The target is arsenate reductase from Paenibacillus.

Target sequence: MRCDMKYPVRVFFLSYHNNYCRSQMAEAFMSFCGRERVRVGSGGILPQQIHPLTFQVMDEVGIPLYRPSSVQIDMVTLIHSDLIVVLCNDRIERCPRFPASYSSIHWNFVDPLVMDTSTILDFRRIRDLIRMHVLELCKQFDLPCSQTSF

Starting minibinder sequence: QKKRLKELTKEQVRELFEFFFDAIEEDDDDESVKKFFKQVETVIEEHPKIFGLTEEEIDKLWRR

The predicted pose of the binder on its target:
Amino acid sequence: MRCDMKYPVRVFFLSYHNNYCRSQMAEAFMSFCGRERVRVGSGGILPQQIHPLTFQVMDEVGIPLYRPSSVQIDMVTLIHSDLIVVLCNDRIERCPRFPASYSSIHWNFVDPLVMDTSTILDFRRIRDLIRMHVLELCKQFDLPCSQTSF
Amino acid sequence: QKKRLKELTKEQVRELFEFFFDAIEEDDDDESVKKFFKQVETVIEEHPKIFGLTEEEIDKLWRR
């Protein structure tokens, strides 16, 4: 989105409440893709345990999670970000608009854990969607996208 | 044009506070909500100090 960014680019993946897998997957892909050219954070309002299927589907593609657990938003880290990526599905979650004066984008992805019967296929689907969007960001920031072979 | 993050204005910080206040849901855990807004309050109260962070200090925040 911002092609003139100075390195390292600071990207924050923000979930409001459902922070079980989406922002952690995004954080891992972005950190792996960007190497020393990025600094990546994630967080949510409610700290939550990362779902075991999240680890499983990320292991399948050889990209380990950047952090082992969900964290609450660190406000100082958030306000020092160059880009804030909001992961929130407005059909099944309350998704307030992030203030326009910040550099932010919205990824409207369904969290598999909002359904009682979510399966590993649901986790694979969201993993693949997040990967594709992360690759697009990496392209915009002119980041190395090596290791994209699953 | 958007400002670099280190040069946030008091108005931008206030906008974040209002945004997160509106984002809280009635059944959110009280302890987590209290902890979160304590951080927001700290940002508002210590605005100049936070904006004075060095690149090294910012990198420390991101490496955890």

All structures and changes in binding described here are computational predictions, and none has been confirmed by measurement.

## Mutant 1: Arg63Lys

With Arg63Lys, affinity for the target is predicted to stay put. Arg63, in the binder's third helix, sits near the target's similarly charged Arg39, while lysine makes no lasting contact. Easing that apparent repulsion brings no gain, so the starting design remains the current lead.

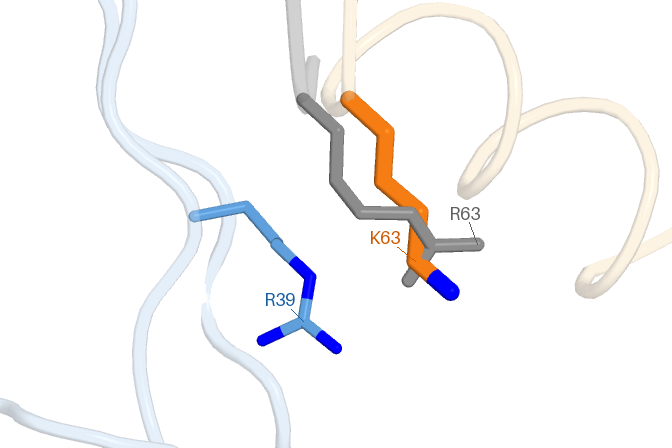
Arg63Lys beside target Arg39, with the old side chain gray, the new one orange and the target residue blue. Dashes in these pictures mark polar contacts in a single prediction; the text follows the consensus of the predictions, so the two can differ.

## Mutant 2: Leu8Phe + Ile50Leu

The Leu8Phe + Ile50Leu mutant is expected to associate as readily as the current lead. In the binder's N-terminal loop, Phe8 keeps touching target Tyr102 and also reaches Ile79. In helix 2, Leu50 retains a backbone hydrogen bond to target His80 but loses the packing against Val76. The two changes may offset each other, and neither is kept.

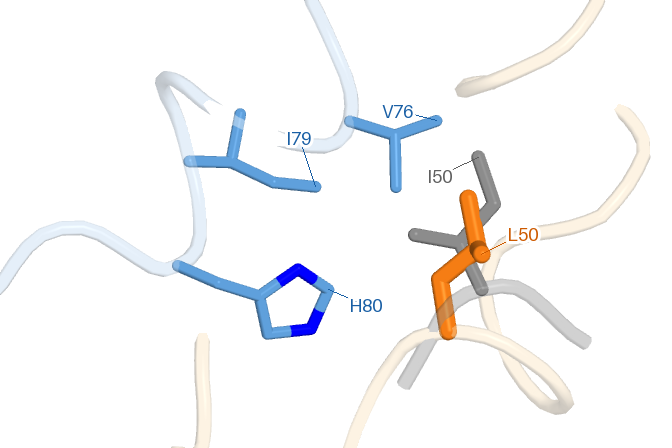
Ile50Leu with target Val76, Ile79 and His80.

## Mutant 3: Phe36Leu

Against the current lead, Phe36Leu wins on predicted affinity by a wide margin. In helix 2, Phe36 lies against target Gln72, Ile73 and Met75, whereas leucine only grazes Ile45, Gln72 and Ile73. Elsewhere, binder Lys3 gains backbone-to-backbone hydrogen bonds with target Ser101 and Ser103 and rests on Tyr102, while binder Gln12 and Glu15 lose contacts with that same loop. The smaller side chain may let the whole binder settle differently. This mutant becomes the current lead.

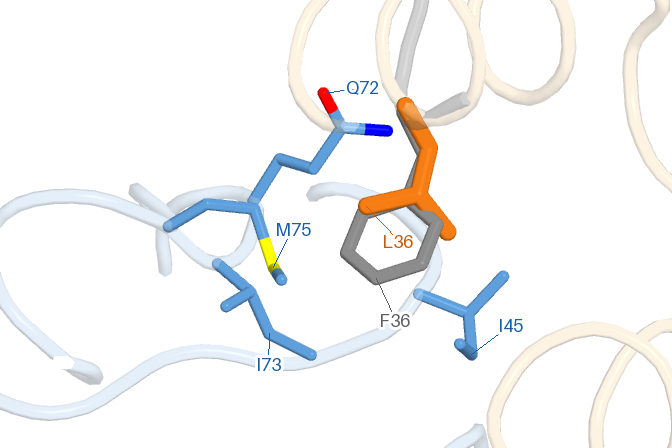
Phe36Leu with target Ile45, Gln72, Ile73 and Met75.

## Mutant 4: Lys6His + Ile58Leu

With Lys6His + Ile58Leu, affinity is predicted to decrease. The binder's loop residue Lys6 packs against target Ile79 and hydrogen-bonds to its backbone, and histidine holds neither contact. Binder Lys3 also loses its bond to target Ser101. Leu58, in helix 3, still meets target Arg10 and His80, which suggests that position 6 is the costlier change, though it is not tested alone.

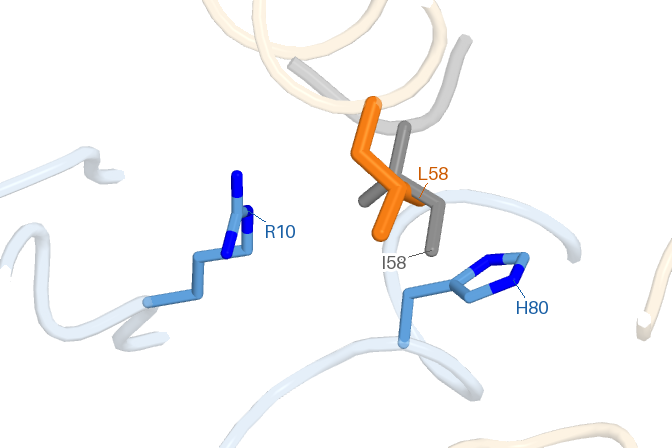
Ile58Leu with target Arg10 and His80.

## Mutant 5: Ile50Val + Trp62Met

The Ile50Val + Trp62Met mutant is expected to bind less readily than the current lead. In helix 3, Trp62 covers target strand residues Arg10, Val11, Phe12, Arg39 and Val40, along with Thr77 and Ser81. Methionine keeps none of these, plausibly because it lacks the broad, flat ring. Binder Val50 also lets go of target Val76 and His80, and the binder shifts position.

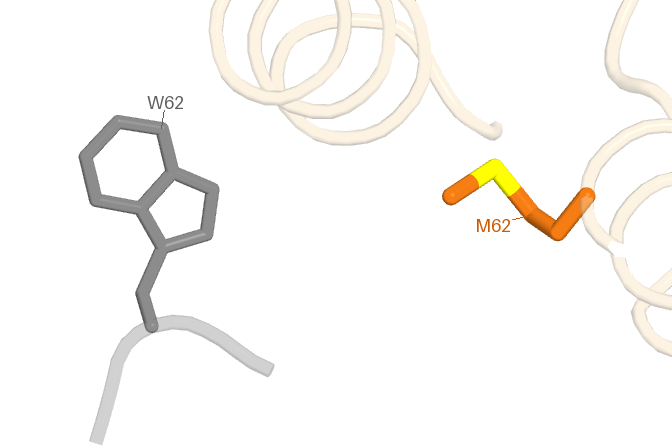
Trp62Met, with the old binder laid onto the new pose and no target residue close enough to draw.

## Mutant 6: Arg63Ala

Against the current lead, Arg63Ala ties on predicted affinity and is not kept. Alanine removes the positive charge near target Arg39 and makes no stable contact, while binder Arg4 loses its packing against target Asp82. Given the earlier tie with lysine, position 63 seems to matter little.

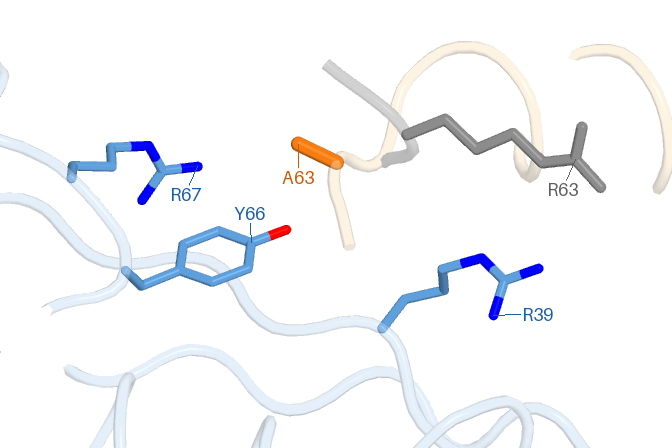
Arg63Ala with target Arg39, Tyr66 and Arg67.

## Mutant 7: Leu36Ile

With Leu36Ile, affinity is predicted to fall. Isoleucine trades leucine's light touch on target Ile45, Gln72 and Ile73 for firmer packing on Gln72 alone, and binder Lys2 and Lys3 lose contacts around target Tyr102. The two side chains are the same size, so shape is the likely issue: isoleucine branches closer to the helix backbone.

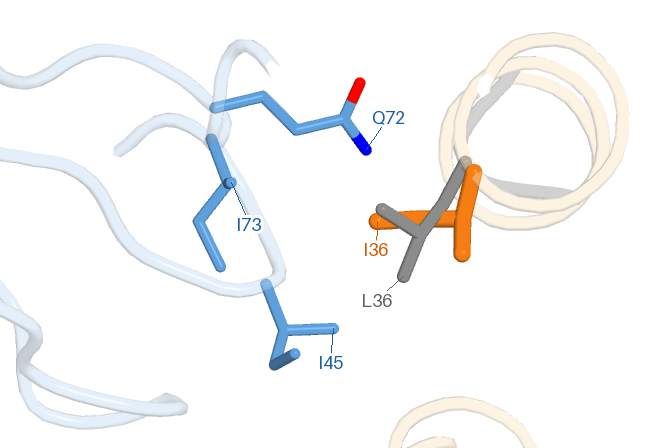
Leu36Ile with target Ile45, Gln72 and Ile73.

## Mutant 8: Lys3Arg

The Lys3Arg mutant is expected to associate as readily as the current lead. Arginine reproduces this loop residue's hydrogen bonds with target Ser101 and Ser103 and its packing on Tyr102. Those bonds run between backbones, which probably explains why another long, basic side chain serves equally well. Lysine stays.

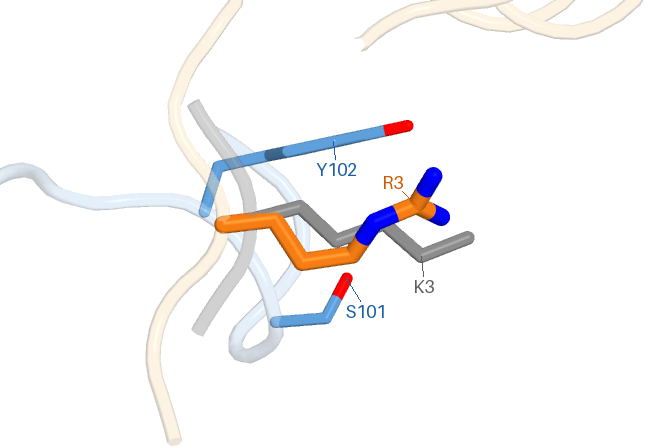
Lys3Arg with target Ser101 and Tyr102.

## Mutant 9: Glu55Val + Trp62Tyr

Against the current lead, Glu55Val + Trp62Tyr loses on predicted affinity. Both mutations lie in helix 3. Valine cannot form Glu55's salt bridge with target Arg10, tyrosine holds none of tryptophan's contacts, and the binder moves. A smaller aromatic ring may be insufficient here, though its effect cannot be separated from the lost charge.

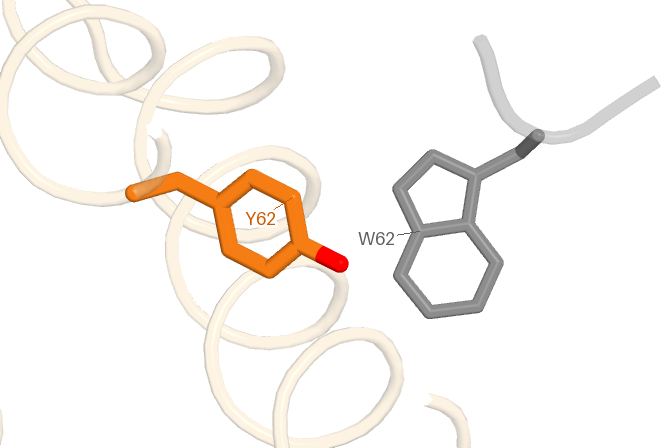
Trp62Tyr, with the old binder laid onto the new pose and no target residue near enough to show.

## Mutant 10: Asp29Phe + Leu36Phe

With Asp29Phe + Leu36Phe, affinity is predicted to drop sharply. The binder's loop residue Asp29 only brushes target Leu46, and Phe29 finds no lasting partner. Phe36 presses against target Ile45, Gln72, Ile73 and Met75, yet binder Lys3 loses its bond to target Ser101. As in mutant 3, bulk at position 36 seems to cost contacts elsewhere, although Phe29 may contribute.

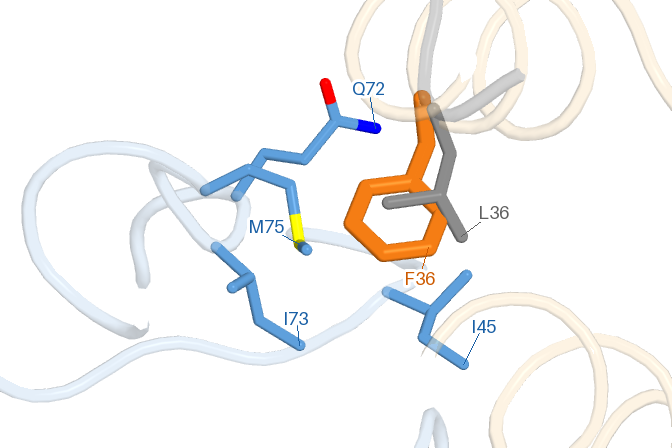
Leu36Phe with target Ile45, Gln72, Ile73 and Met75.

## Mutant 11: Leu16Phe + Asp59Ser

The Leu16Phe + Asp59Ser mutant is expected to bind far less readily than the current lead. In helix 1, Leu16 touches target Met75 and Phe98, whereas phenylalanine meets Ile84, Phe98 and Tyr102. Binder Leu5 loses target Leu78 and Ile84, so the ring may be competing for the same hydrophobic patch. In helix 3, Ser59 gives up a salt bridge with target Arg39, which could also be costly.

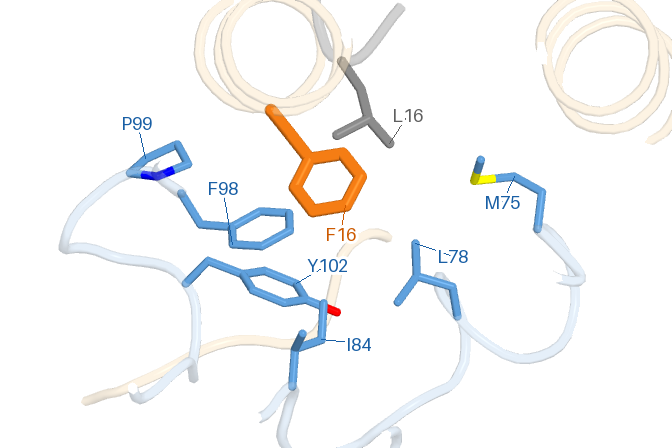
Leu16Phe with target Met75, Leu78, Ile84, Phe98, Pro99 and Tyr102.

## Mutant 12: Glu25Tyr + Val40Pro

Against the current lead, Glu25Tyr + Val40Pro loses heavily on predicted affinity. Beforehand, the binder's loop residue Glu25 rests on target His17, and its Val40, in helix 2, on target Met75. The mutant cannot be placed reliably, so its contacts offer no explanation. Proline lacks the backbone NH needed within a helix, making disruption of helix 2 a reasonable guess.

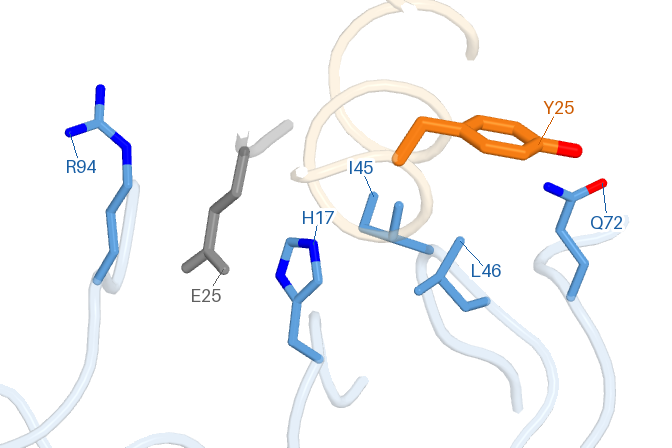
Glu25Tyr laid onto the earlier design's pose, with target His17, Ile45, Leu46, Gln72 and Arg94.

## Mutant 13: Leu16Ala + Phe20Ile

With Leu16Ala + Phe20Ile, affinity is predicted to increase. Both mutations shrink side chains in helix 1. Ala16 leaves target Met75 and Phe98 and just reaches Tyr102. Ile20 keeps target Met75, gives up Ile73 and Leu78, and gains a backbone hydrogen bond to Tyr16. Binder Phe17 now packs against target Ile79. Less bulk may let the helix seat better, though neither mutation can take sole credit. Both join Phe36Leu in the current lead.

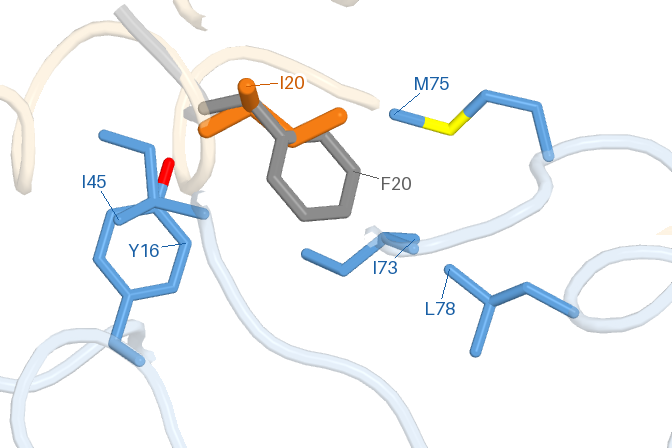
Phe20Ile with target Tyr16, Ile45, Ile73, Met75 and Leu78.

## Mutant 14: Leu36Ile + Phe51Val

The Leu36Ile + Phe51Val mutant is expected to associate less readily than the current lead. Ile36 keeps leucine's contacts with target Ile45 and Gln72. Further along helix 2, Phe51 lies against target Ile79, whereas valine only skims Ile79 and His80. That lost hydrophobic packing may matter, but Leu36Ile was already unfavorable alone.

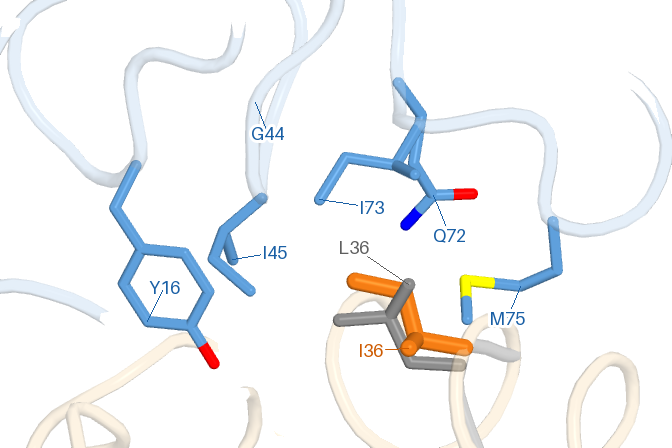
Leu36Ile with target Tyr16, Gly44, Ile45, Gln72, Ile73 and Met75.

## Mutant 15: Phe51Gln + Leu53Met

Against the current lead, Phe51Gln + Leu53Met loses on predicted affinity. Polar Gln51 abandons target Ile79 and scarcely reaches His80. In the following loop, Met53 keeps leucine's contact with target His80 and adds Val76. Together with mutant 14, this suggests that the ring on target Ile79 is worth keeping, although Phe51 is never changed alone.

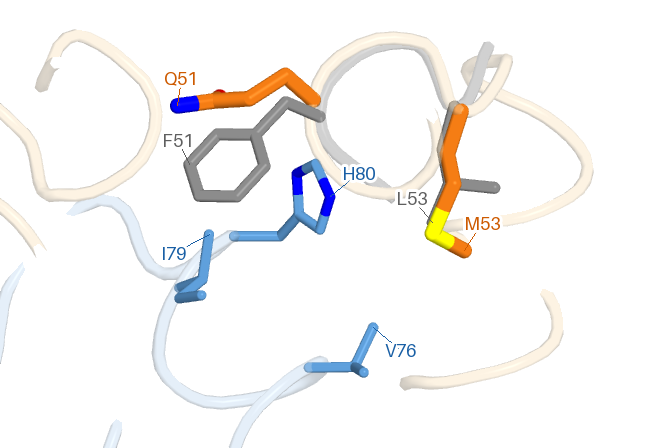
Phe51Gln + Leu53Met with target Val76, Ile79 and His80.

## Mutant 16: Ile24Leu

With Ile24Leu, affinity is predicted to decrease. The binder's loop residue Ile24 lightly touches target Tyr16, Ile45 and Arg94, while leucine holds no contact, and neighboring Ala23 loses target Pro96. These small changes only partly explain the result.

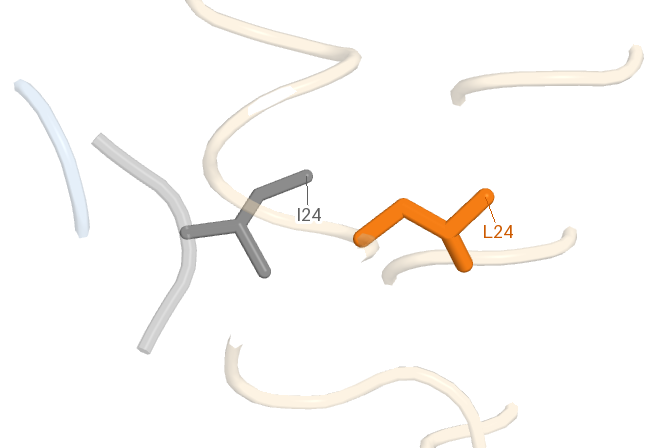
Ile24Leu, with the old binder laid onto the new pose and no target residue close enough to draw.

## The final design

The best design is mutant 13, carrying Leu16Ala + Phe20Ile + Phe36Leu, and its predicted binding is far better than the starting design's.

Final sequence: QKKRLKELTKEQVREAFEFIFDAIEEDDDDESVKKLFKQVETVIEEHPKIFGLTEEEIDKLWRR

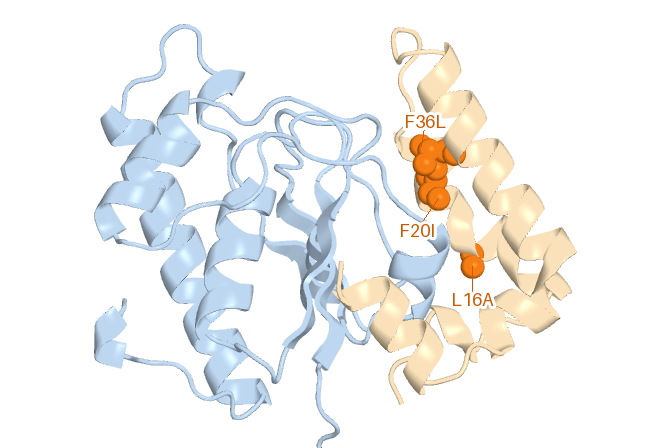
The final complex, with the target pale blue, the binder pale orange, and the Leu16Ala, Phe20Ile and Phe36Leu side chains as orange spheres.

## What this target wants

The predictions favor modest side chains facing the hydrophobic surface around target Ile45, Met75 and Phe98: leucine at binder position 36, and alanine at 16 paired with isoleucine at 20. Binder Leu5, Phe17 and Phe51 supply hydrophobic cover for target Ile79.

The favored models also hold the binder at both ends. At its N-terminus, Lys3 and Lys6 pair their backbones with the target's, at Ser101 and Ser103 and at Ile79 respectively. In helix 3, Trp62 lays a broad ring across the target's strands, while acidic Glu55 and Asp59 meet target Arg10 and Arg39. Binder position 3 tolerates arginine, and position 63 accepts lysine or alanine.

The predictions disfavor phenylalanine or isoleucine at binder position 36 and leucine at 24. Paired mutations also argue, less directly, against a large ring at 16, proline in helix 2, removing those helix 3 acids, or replacing Lys6, Phe51 or Trp62. Extra packing at one position is a poor guide to predicted affinity when it costs contacts elsewhere.